Stepwise edits to an antibody Fv against a Symploca H-type lectin domain

The target was an H-type lectin domain-containing protein from an unclassified Symploca, possibly a single domain of it: MAELIQREQANKTSPGSLTISFPTKYKSKPVVVISPYWQGQNKQISYIPTINKVTKKNFQVVSDNYADNYYVSWIAVGEV

The starting Fv, with its heavy and light chains each numbered sequentially: VH: QVQLQQSGAELVRPGTSVKISCKASGYTVTDYLMGWVKQRPGHGLEWIGDIDFEEGEINYNEKFKGKATLTADTSSSTAYMQLSSLTSEDSAVYFCATRQNGPEYWGQGTTLTVSS VL: DIQMTQSSSSFSVSLGDRTTITCKASEDSQDSLAWFQQKPGNAPRLLISGATTLQTGVPSRFSGSGSGKDYTLSITSLQTEDVATYYCQQRHSKNRTFGGGTKLEIK

Predicted starting complex, target first:
Amino acid sequence: MAELIQREQANKTSPGSLTISFPTKYKSKPVVVISPYWQGQNKQISYIPTINKVTKKNFQVVSDNYADNYYVSWIAVGEV
Amino acid sequence: QVQLQQSGAELVRPGTSVKISCKASGYTVTDYLMGWVKQRPGHGLEWIGDIDFEEGEINYNEKFKGKATLTADTSSSTAYMQLSSLTSEDSAVYFCATRQNGPEYWGQGTTLTVSS
Amino acid sequence: DIQMTQSSSSFSVSLGDRTTITCKASEDSQDSLAWFQQKPGNAPRLLISGATTLQTGVPSRFSGSGSGKDYTLSITSLQTEDVATYYCQQRHSKNRTFGGGTKLEIK
Repeated sequence: MAELIQREQANKTSPGSLTISFPTKYKSKPVVVISPYWQGQNKQISYIPTINKVTKKNFQVVSDNYADNYYVSWIAVGEV
Repeated sequence: QVQLQQSGAELVRPGTSVKISCKASGYTVTDYLMGWVKQRPGHGLEWIGDIDFEEGEINYNEKFKGKATLTADTSSSTAYMQLSSLTSEDSAVYFCATRQNGPEYWGQGTTLTVSS
Repeated sequence: DIQMTQSSSSFSVSLGDRTTITCKASEDSQDSLAWFQQKPGNAPRLLISGATTLQTGVPSRFSGSGSGKDYTLSITSLQTEDVATYYCQQRHSKNRTFGGGTKLEIK
């Protein structure tokens, strides 16, 4: 059984939902964790990103940010 | 490949209305806002507003409320901007644009000429 | 609305020189500041987002700096293809205001 860690930062520049595709599809639904990340000197502590759904090939993130130096850092772990 | 294809140039009379389209392809339109920008010689670039395909939420620059009406059709992946009560000050190039997870894509521009 | 001021409307510069373009915001824009290049007949091209993040395909001679209300675009070793108009845009507020633009010309 092979586990694969995939991780990246997604620049989420608009409010609402964003679908993020895994570079490599998993065999079954992976575990995904996310964190907001501000590039630069933004001092906001709001716009908590939430995961809306996770599939073998992607997951969906929701947040209310409109500034474009907002990122969602994510890590996924699952079998391939 | 992401593309934003705008409708063609328009020559119209004062007092009329026009509707400019921006057809998106190559990405999931519900993930990103579609913005609109006006460029008139001597005035640079002006942000008109943006629209969310998923929820239909619109954010207007106050200067363009009543002048511009933004709509979007998710099934055809097309955003529209209607400009009403046209005057010579509405003569400009209009762009649609969308900011994504890295790149930003702009339509080719639509030239509007309002002439009597 | 956050007002964006580019104090110079145009510069004449020599090829190979270092040049800077400034942009001042009326309110703290929290580094959500973009720089665009536009050549006549074309749509604007995003060069830099988040005040400092160079976009893919943009030459490394371009860089952005600044924070708060004061932002700078730098071009080192100016090339002929860099002749264009440059705009800043704040993206901190929903209205996403542009600066008035700065035109670079060759001496």

All structures and binding effects described here were predicted by computation, and none was measured.

Step 1 made the edit heavy L33A in CDR-H1, which was predicted to weaken binding. The leucine had rested against S14 and P15 in a target loop, and with alanine the complex could not be modelled reliably. A methyl group probably could not cover the nonpolar proline ring as the longer side chain had. The starting design remained the incumbent, the best design so far and the basis for the next edit.

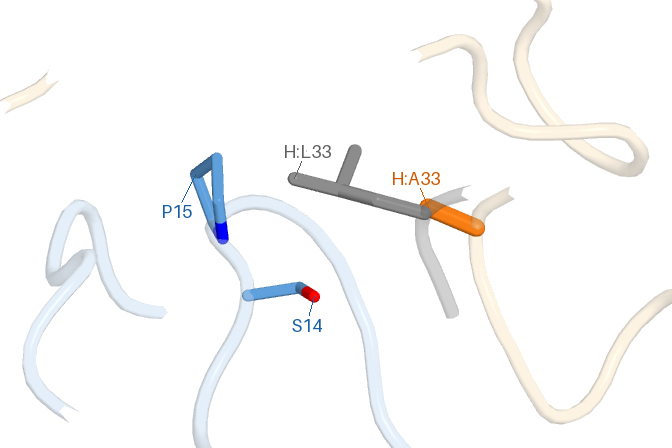
Heavy L33A beside target S14 and P15, with the old side chain in gray, the new one in orange and target residues in blue. These views use one predicted model apiece and draw its polar contacts as dashes; only those that persist from model to model count as bonds in the text.

In step 2, heavy N101L in CDR-H3 gave a predicted loss. The asparagine had lain against target L18, so leucine might have seemed a natural hydrophobic partner, but the variant had no dependable placement on the target. The site may not accommodate a bulkier, wholly nonpolar side chain. The edit was dropped.

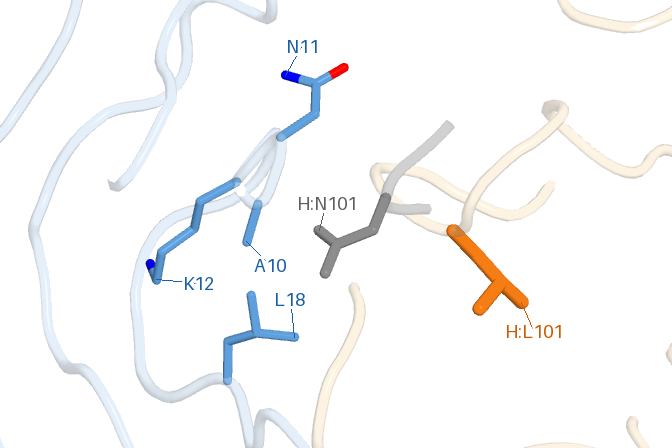
Heavy N101L, laid onto the earlier design's pose, with target A10, N11, K12 and L18.

Step 3 introduced heavy E57R in CDR-H2 and was predicted to strengthen binding. The glutamate had made no lasting contact, whereas the arginine formed a salt bridge with target D64. Heavy L33 and heavy N59 also came to rest against target Y66. Reversing the charge near an acidic residue plausibly turned repulsion into attraction and drew the neighboring positions closer. This variant became the incumbent.

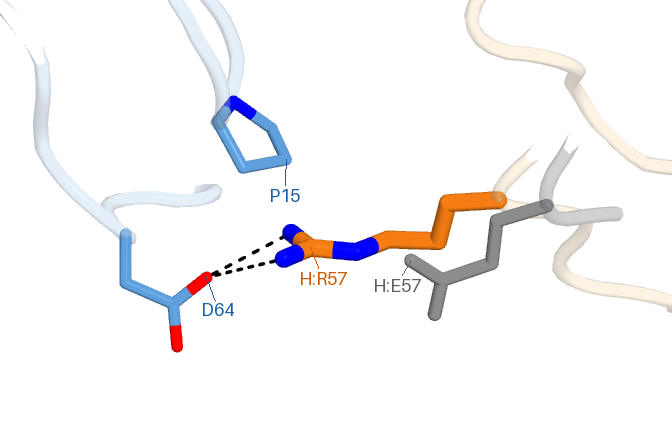
Heavy E57R with target P15 and D64.

Step 4 combined heavy R99L in CDR-H3 with light D31Y in CDR-L1, and the result was a large predicted loss. Heavy R99 had formed a salt bridge with target D68, hydrogen-bonded to N11 and, through its own backbone, to T13, and leaned on T13. Light D31 had lain against target G40 and Q41 and hydrogen-bonded to the Q41 backbone. No reliable complex was obtained for the variant. Leucine cannot supply the arginine's charge or side-chain hydrogen bonds, but the loss could not be divided between the edits. Neither was kept.

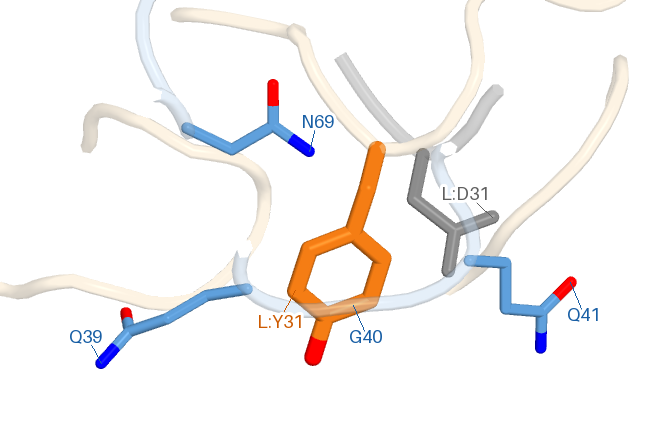
Light D31Y with target Q39, G40, Q41 and N69.

Step 5 changed light D31 alone, and light D31G was predicted to weaken binding. Glycine hydrogen-bonded to target Q41 through its backbone, as did light G66, but the aspartate's packing on G40 and Q41 was gone. Light G50 and light T52 also lost their hydrogen bonds to target Q39, and heavy L33 moved off target Y66. The aspartate side chain therefore appeared to help seat the light chain on the target's Q39 to Q41 loop. The incumbent was unchanged.

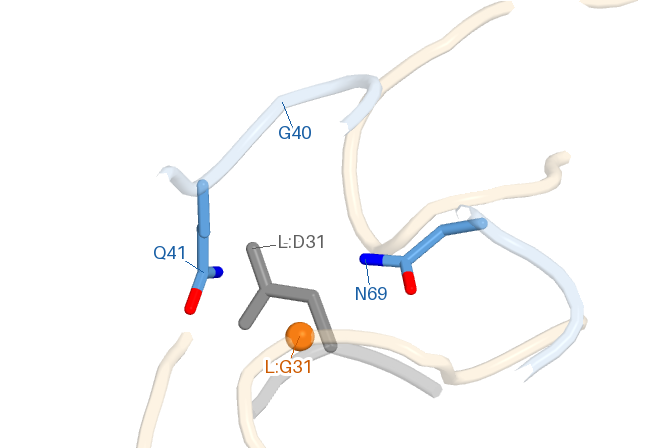
Light D31G with target G40, Q41 and N69.

Step 6 paired heavy D52L in CDR-H2 with heavy N101G, for a predicted gain. The aspartate had only grazed target P15, and the leucine packed against it. Heavy N101, which in the incumbent lay against target A10 and N11 and hydrogen-bonded to the N11 backbone, gave way to a glycine that just brushed N11 and T13. Hydrogen bonds from heavy E54 to target S17 and from light S32 to target D68 were also lost. Removing a charge beside the proline, or easing crowding in CDR-H3, may have outweighed these losses, although neither edit was isolated. Both were carried forward.

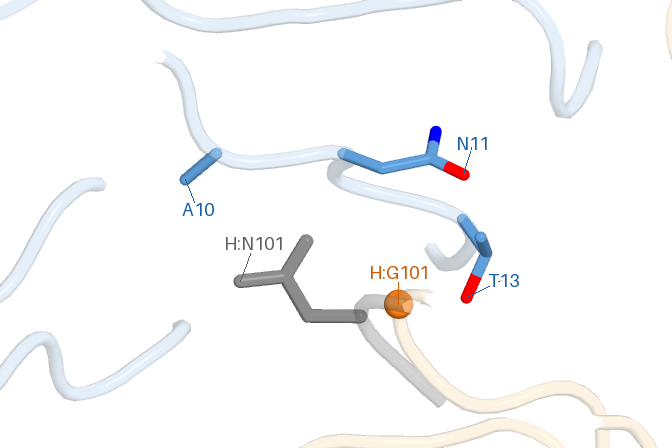
Heavy N101G with target A10, N11 and T13.

In step 7, light G50S in CDR-L2 left predicted binding about the same. The glycine backbone had hydrogen-bonded to target Q39, and the serine packed against that residue instead. One modest contact apparently substituted for another, and the incumbent kept its glycine.

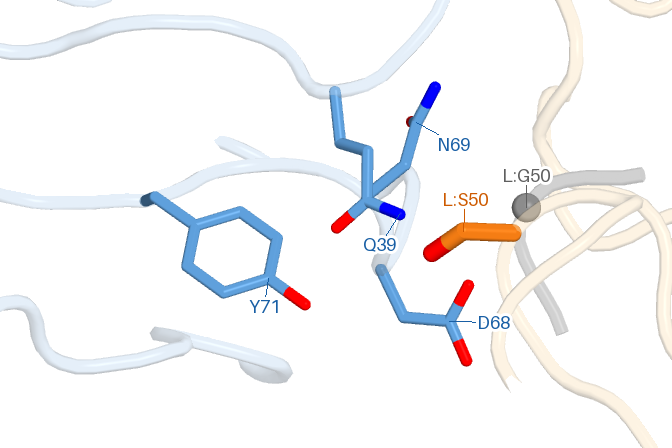
Light G50S with target Q39, D68, N69 and Y71.

Step 8 tested the framework edit light S49D, which produced a predicted loss. The serine had been at the fringe of target Q39 and D68, and the aspartate was similarly marginal to N11 and Q39. These contacts did not explain the result, though a new negative charge near target D68 could have been unfavorable. The edit was discarded.

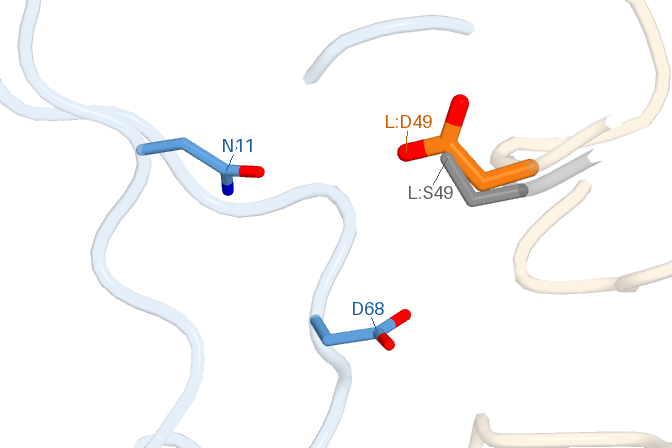
Light S49D with target N11 and D68.

Step 9, heavy L52S, brought no appreciable change in predicted binding. The leucine's packing on target P15 disappeared and the serine found no steady partner, but heavy E54 regained hydrogen bonds to the side chain and backbone of target S17. These may have compensated. A hydrophobic residue was thus not essential at heavy position 52, which cautioned against crediting the step 6 gain to leucine packing alone. Leucine stayed in the incumbent.

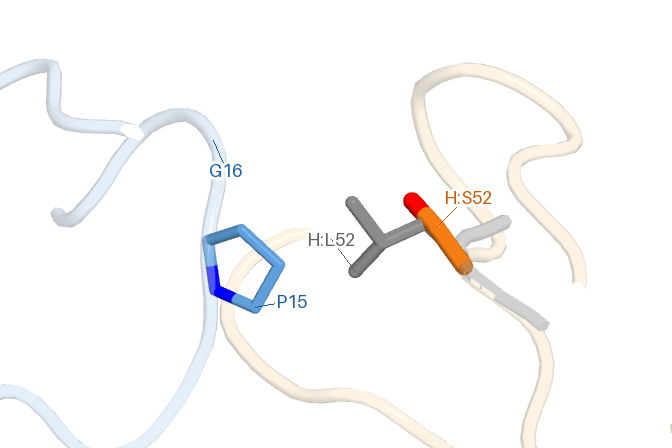
Heavy L52S with target P15 and G16.

For step 10, heavy N59V in CDR-H2 and light D28Q in CDR-L1 were made together, with a neutral predicted effect. Valine preserved the asparagine's packing on target Y66 but not its hydrogen bond to that residue. Light D28 had scarcely reached target K43, and the glutamine made no persistent contact. Heavy R57 also ceased to rest on target P15. Unless the edits offset each other, the lost interactions seemed to matter little. Neither edit was retained.

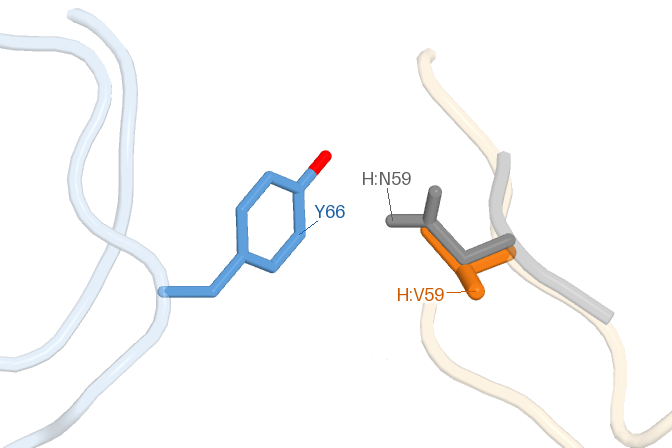
Heavy N59V with target Y66.

Step 11 shortened an acidic side chain in CDR-H2 with heavy E55D, and this was predicted to strengthen binding. The glutamate had only skimmed target G16, and the aspartate had no stable contact of its own. Its neighbor, heavy E54, however, now packed against target S17 and hydrogen-bonded to its side chain and backbone. The shorter residue may have let the loop settle against that strand, this time with heavy L52 still on target P15. The variant became the new incumbent.

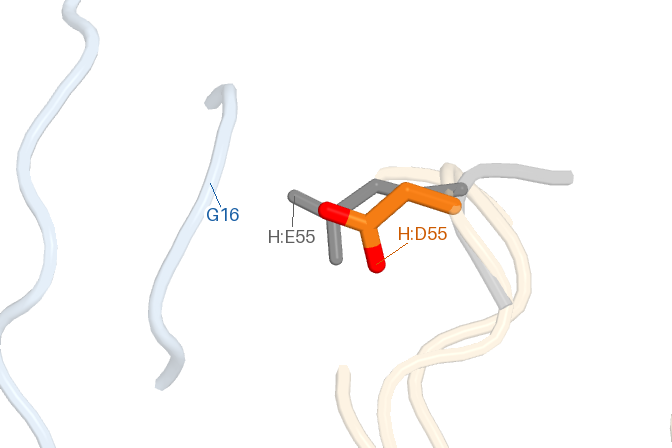
Heavy E55D with target G16.

Predicted binding was essentially unchanged in step 12 by light S93T in CDR-L3. Serine and threonine alike made only glancing contact with target Y66, so the added methyl group apparently had nothing to engage. The edit was not adopted.

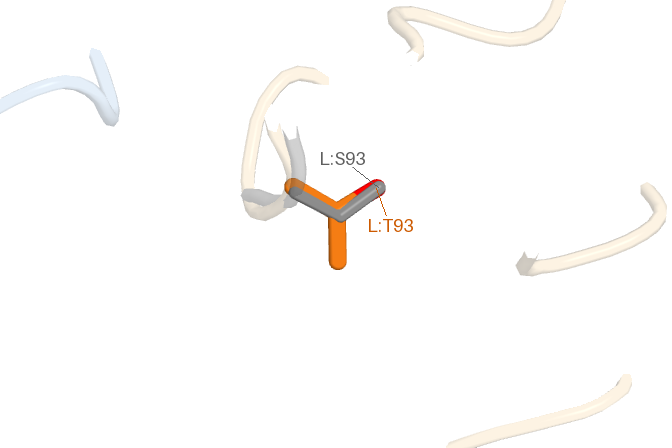
Light S93T, with no target residue close enough to be drawn.

Step 13 made light T52L in CDR-L2, and predicted binding stayed level. The threonine's hydrogen bond to target Q39 was lost and the leucine made no steady contact, while light S32 gained a hydrogen bond to target D68. Either the bond to Q39 contributed little or the new one made up for it. Threonine was retained.

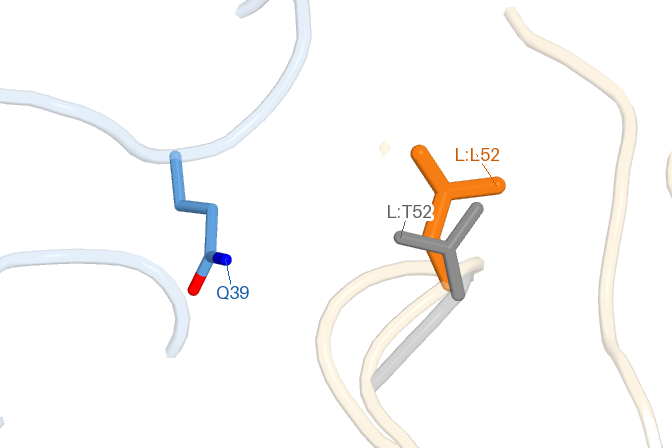
Light T52L with target Q39.

In step 14, heavy L52Y was predicted to weaken binding. The tyrosine touched more of the target than leucine had, packing on P15 and G16 and hydrogen-bonding to the backbone of P15 and S17. Light S32 also gained hydrogen bonds to target D68. However, heavy E54 lost its packing on target S17 and its bond to the S17 backbone, and light R96 lost its hydrogen bond to the target Y66 side chain. Since leucine and serine had both been tolerated, the large ring probably displaced better interactions than it supplied. The incumbent stood.

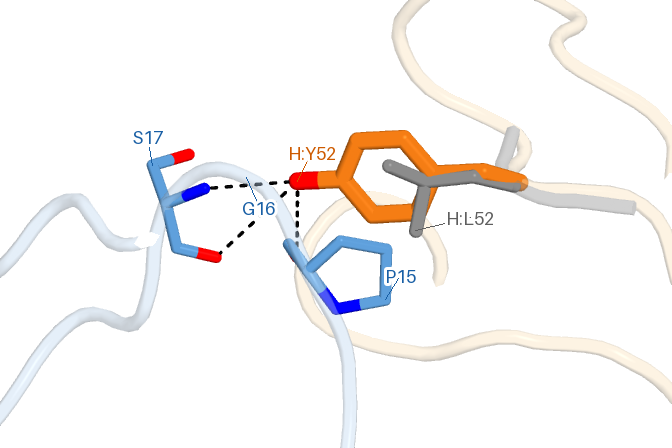
Heavy L52Y with target P15, G16 and S17.

Step 15 tried light S93K, with neither a predicted gain nor a predicted loss. Like the serine, the lysine hardly met target Y66. Together with the threonine result, this suggested that the side chain pointed mostly toward solvent, where length and positive charge made little difference. Serine was kept.

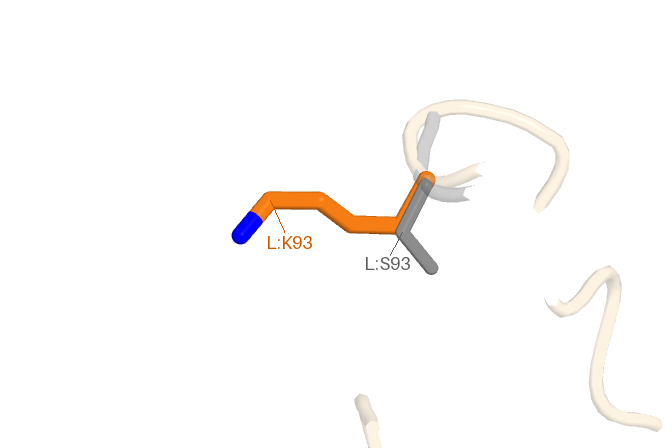
Light S93K, with no target residue close enough to be drawn.

Step 16 combined light D31Y and light S32Q in CDR-L1 and gave a predicted loss. Tyrosine still packed on target Q41 but lacked the aspartate's contact with G40 and its hydrogen bond to the Q41 backbone. Light S32 had only bordered target A67, D68 and N69, whereas glutamine packed on A67 and hydrogen-bonded to the D68 backbone. Elsewhere, heavy R99 gained a hydrogen bond to the target T13 backbone but lost the one to N11, heavy D50 no longer packed on target Y66, and light Q30 no longer packed on target N42. The larger side chains may have shifted the whole interface. Neither could be blamed alone, although every variant lacking light D31 had fared worse. Both edits were dropped.

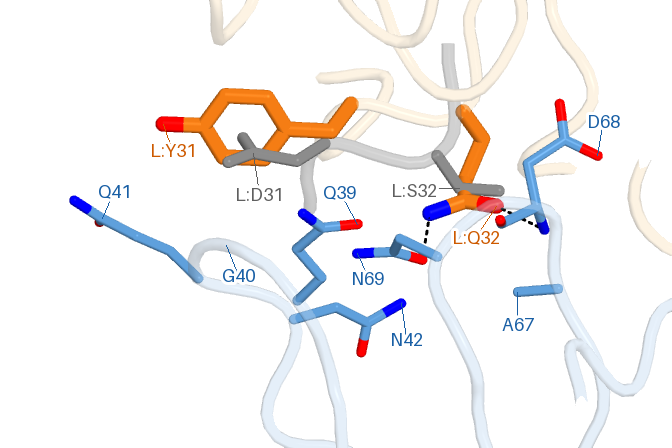
Light D31Y and light S32Q with target Q39, G40, Q41, N42, A67, D68 and N69.

The best design overall was the incumbent from step 11, carrying heavy D52L, E55D, E57R and N101G with an unaltered light chain. It showed a large predicted gain over the start, and its interface was modelled with confidence.

Its sequence was: VH: QVQLQQSGAELVRPGTSVKISCKASGYTVTDYLMGWVKQRPGHGLEWIGDILFEDGRINYNEKFKGKATLTADTSSSTAYMQLSSLTSEDSAVYFCATRQGGPEYWGQGTTLTVSS VL: DIQMTQSSSSFSVSLGDRTTITCKASEDSQDSLAWFQQKPGNAPRLLISGATTLQTGVPSRFSGSGSGKDYTLSITSLQTEDVATYYCQQRHSKNRTFGGGTKLEIK

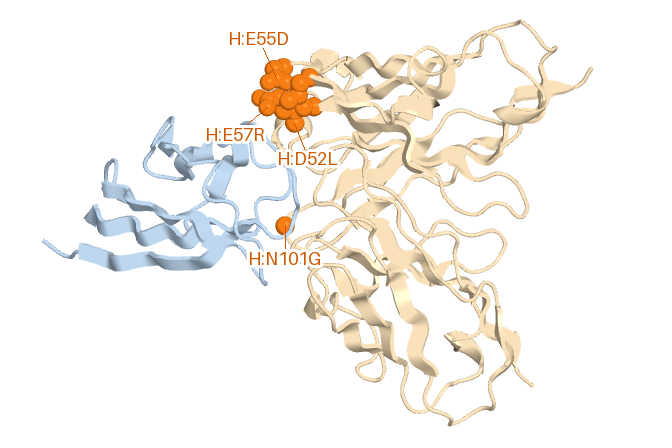
The final complex, with the target in pale blue, the binder in pale orange and side chains that differ from the start as orange spheres.

Against this target, the predictions favored positive charge opposite its acidic loop residues, with heavy R57 meeting D64, and heavy R99 and light R91 meeting D68. Target Y66 was a shared contact point, held by packing from heavy L33 and by packing and hydrogen bonds from heavy D50, light K94 and light R96, although most of these positions were never varied. The target's S14 and P15 favored a leucine-sized nonpolar side chain at heavy 33, while heavy 52 accepted leucine or serine. Short polar groups suited the exposed target backbone, with light D31 at G40 and Q41, and the longer heavy E54 at S17 alongside a compact aspartate at heavy 55. Glycine at heavy 101 was favored, though only tested together with heavy D52L. Light positions 50, 52 and 93 tolerated the substitutions tried without predicted benefit. The predictions argued against trimming heavy L33, replacing light D31, placing an acid at heavy 57 or light 49, and adding bulk such as tyrosine at heavy 52 or leucine at heavy 101. Removing heavy R99 also looked risky, with the caveat that it was never changed alone.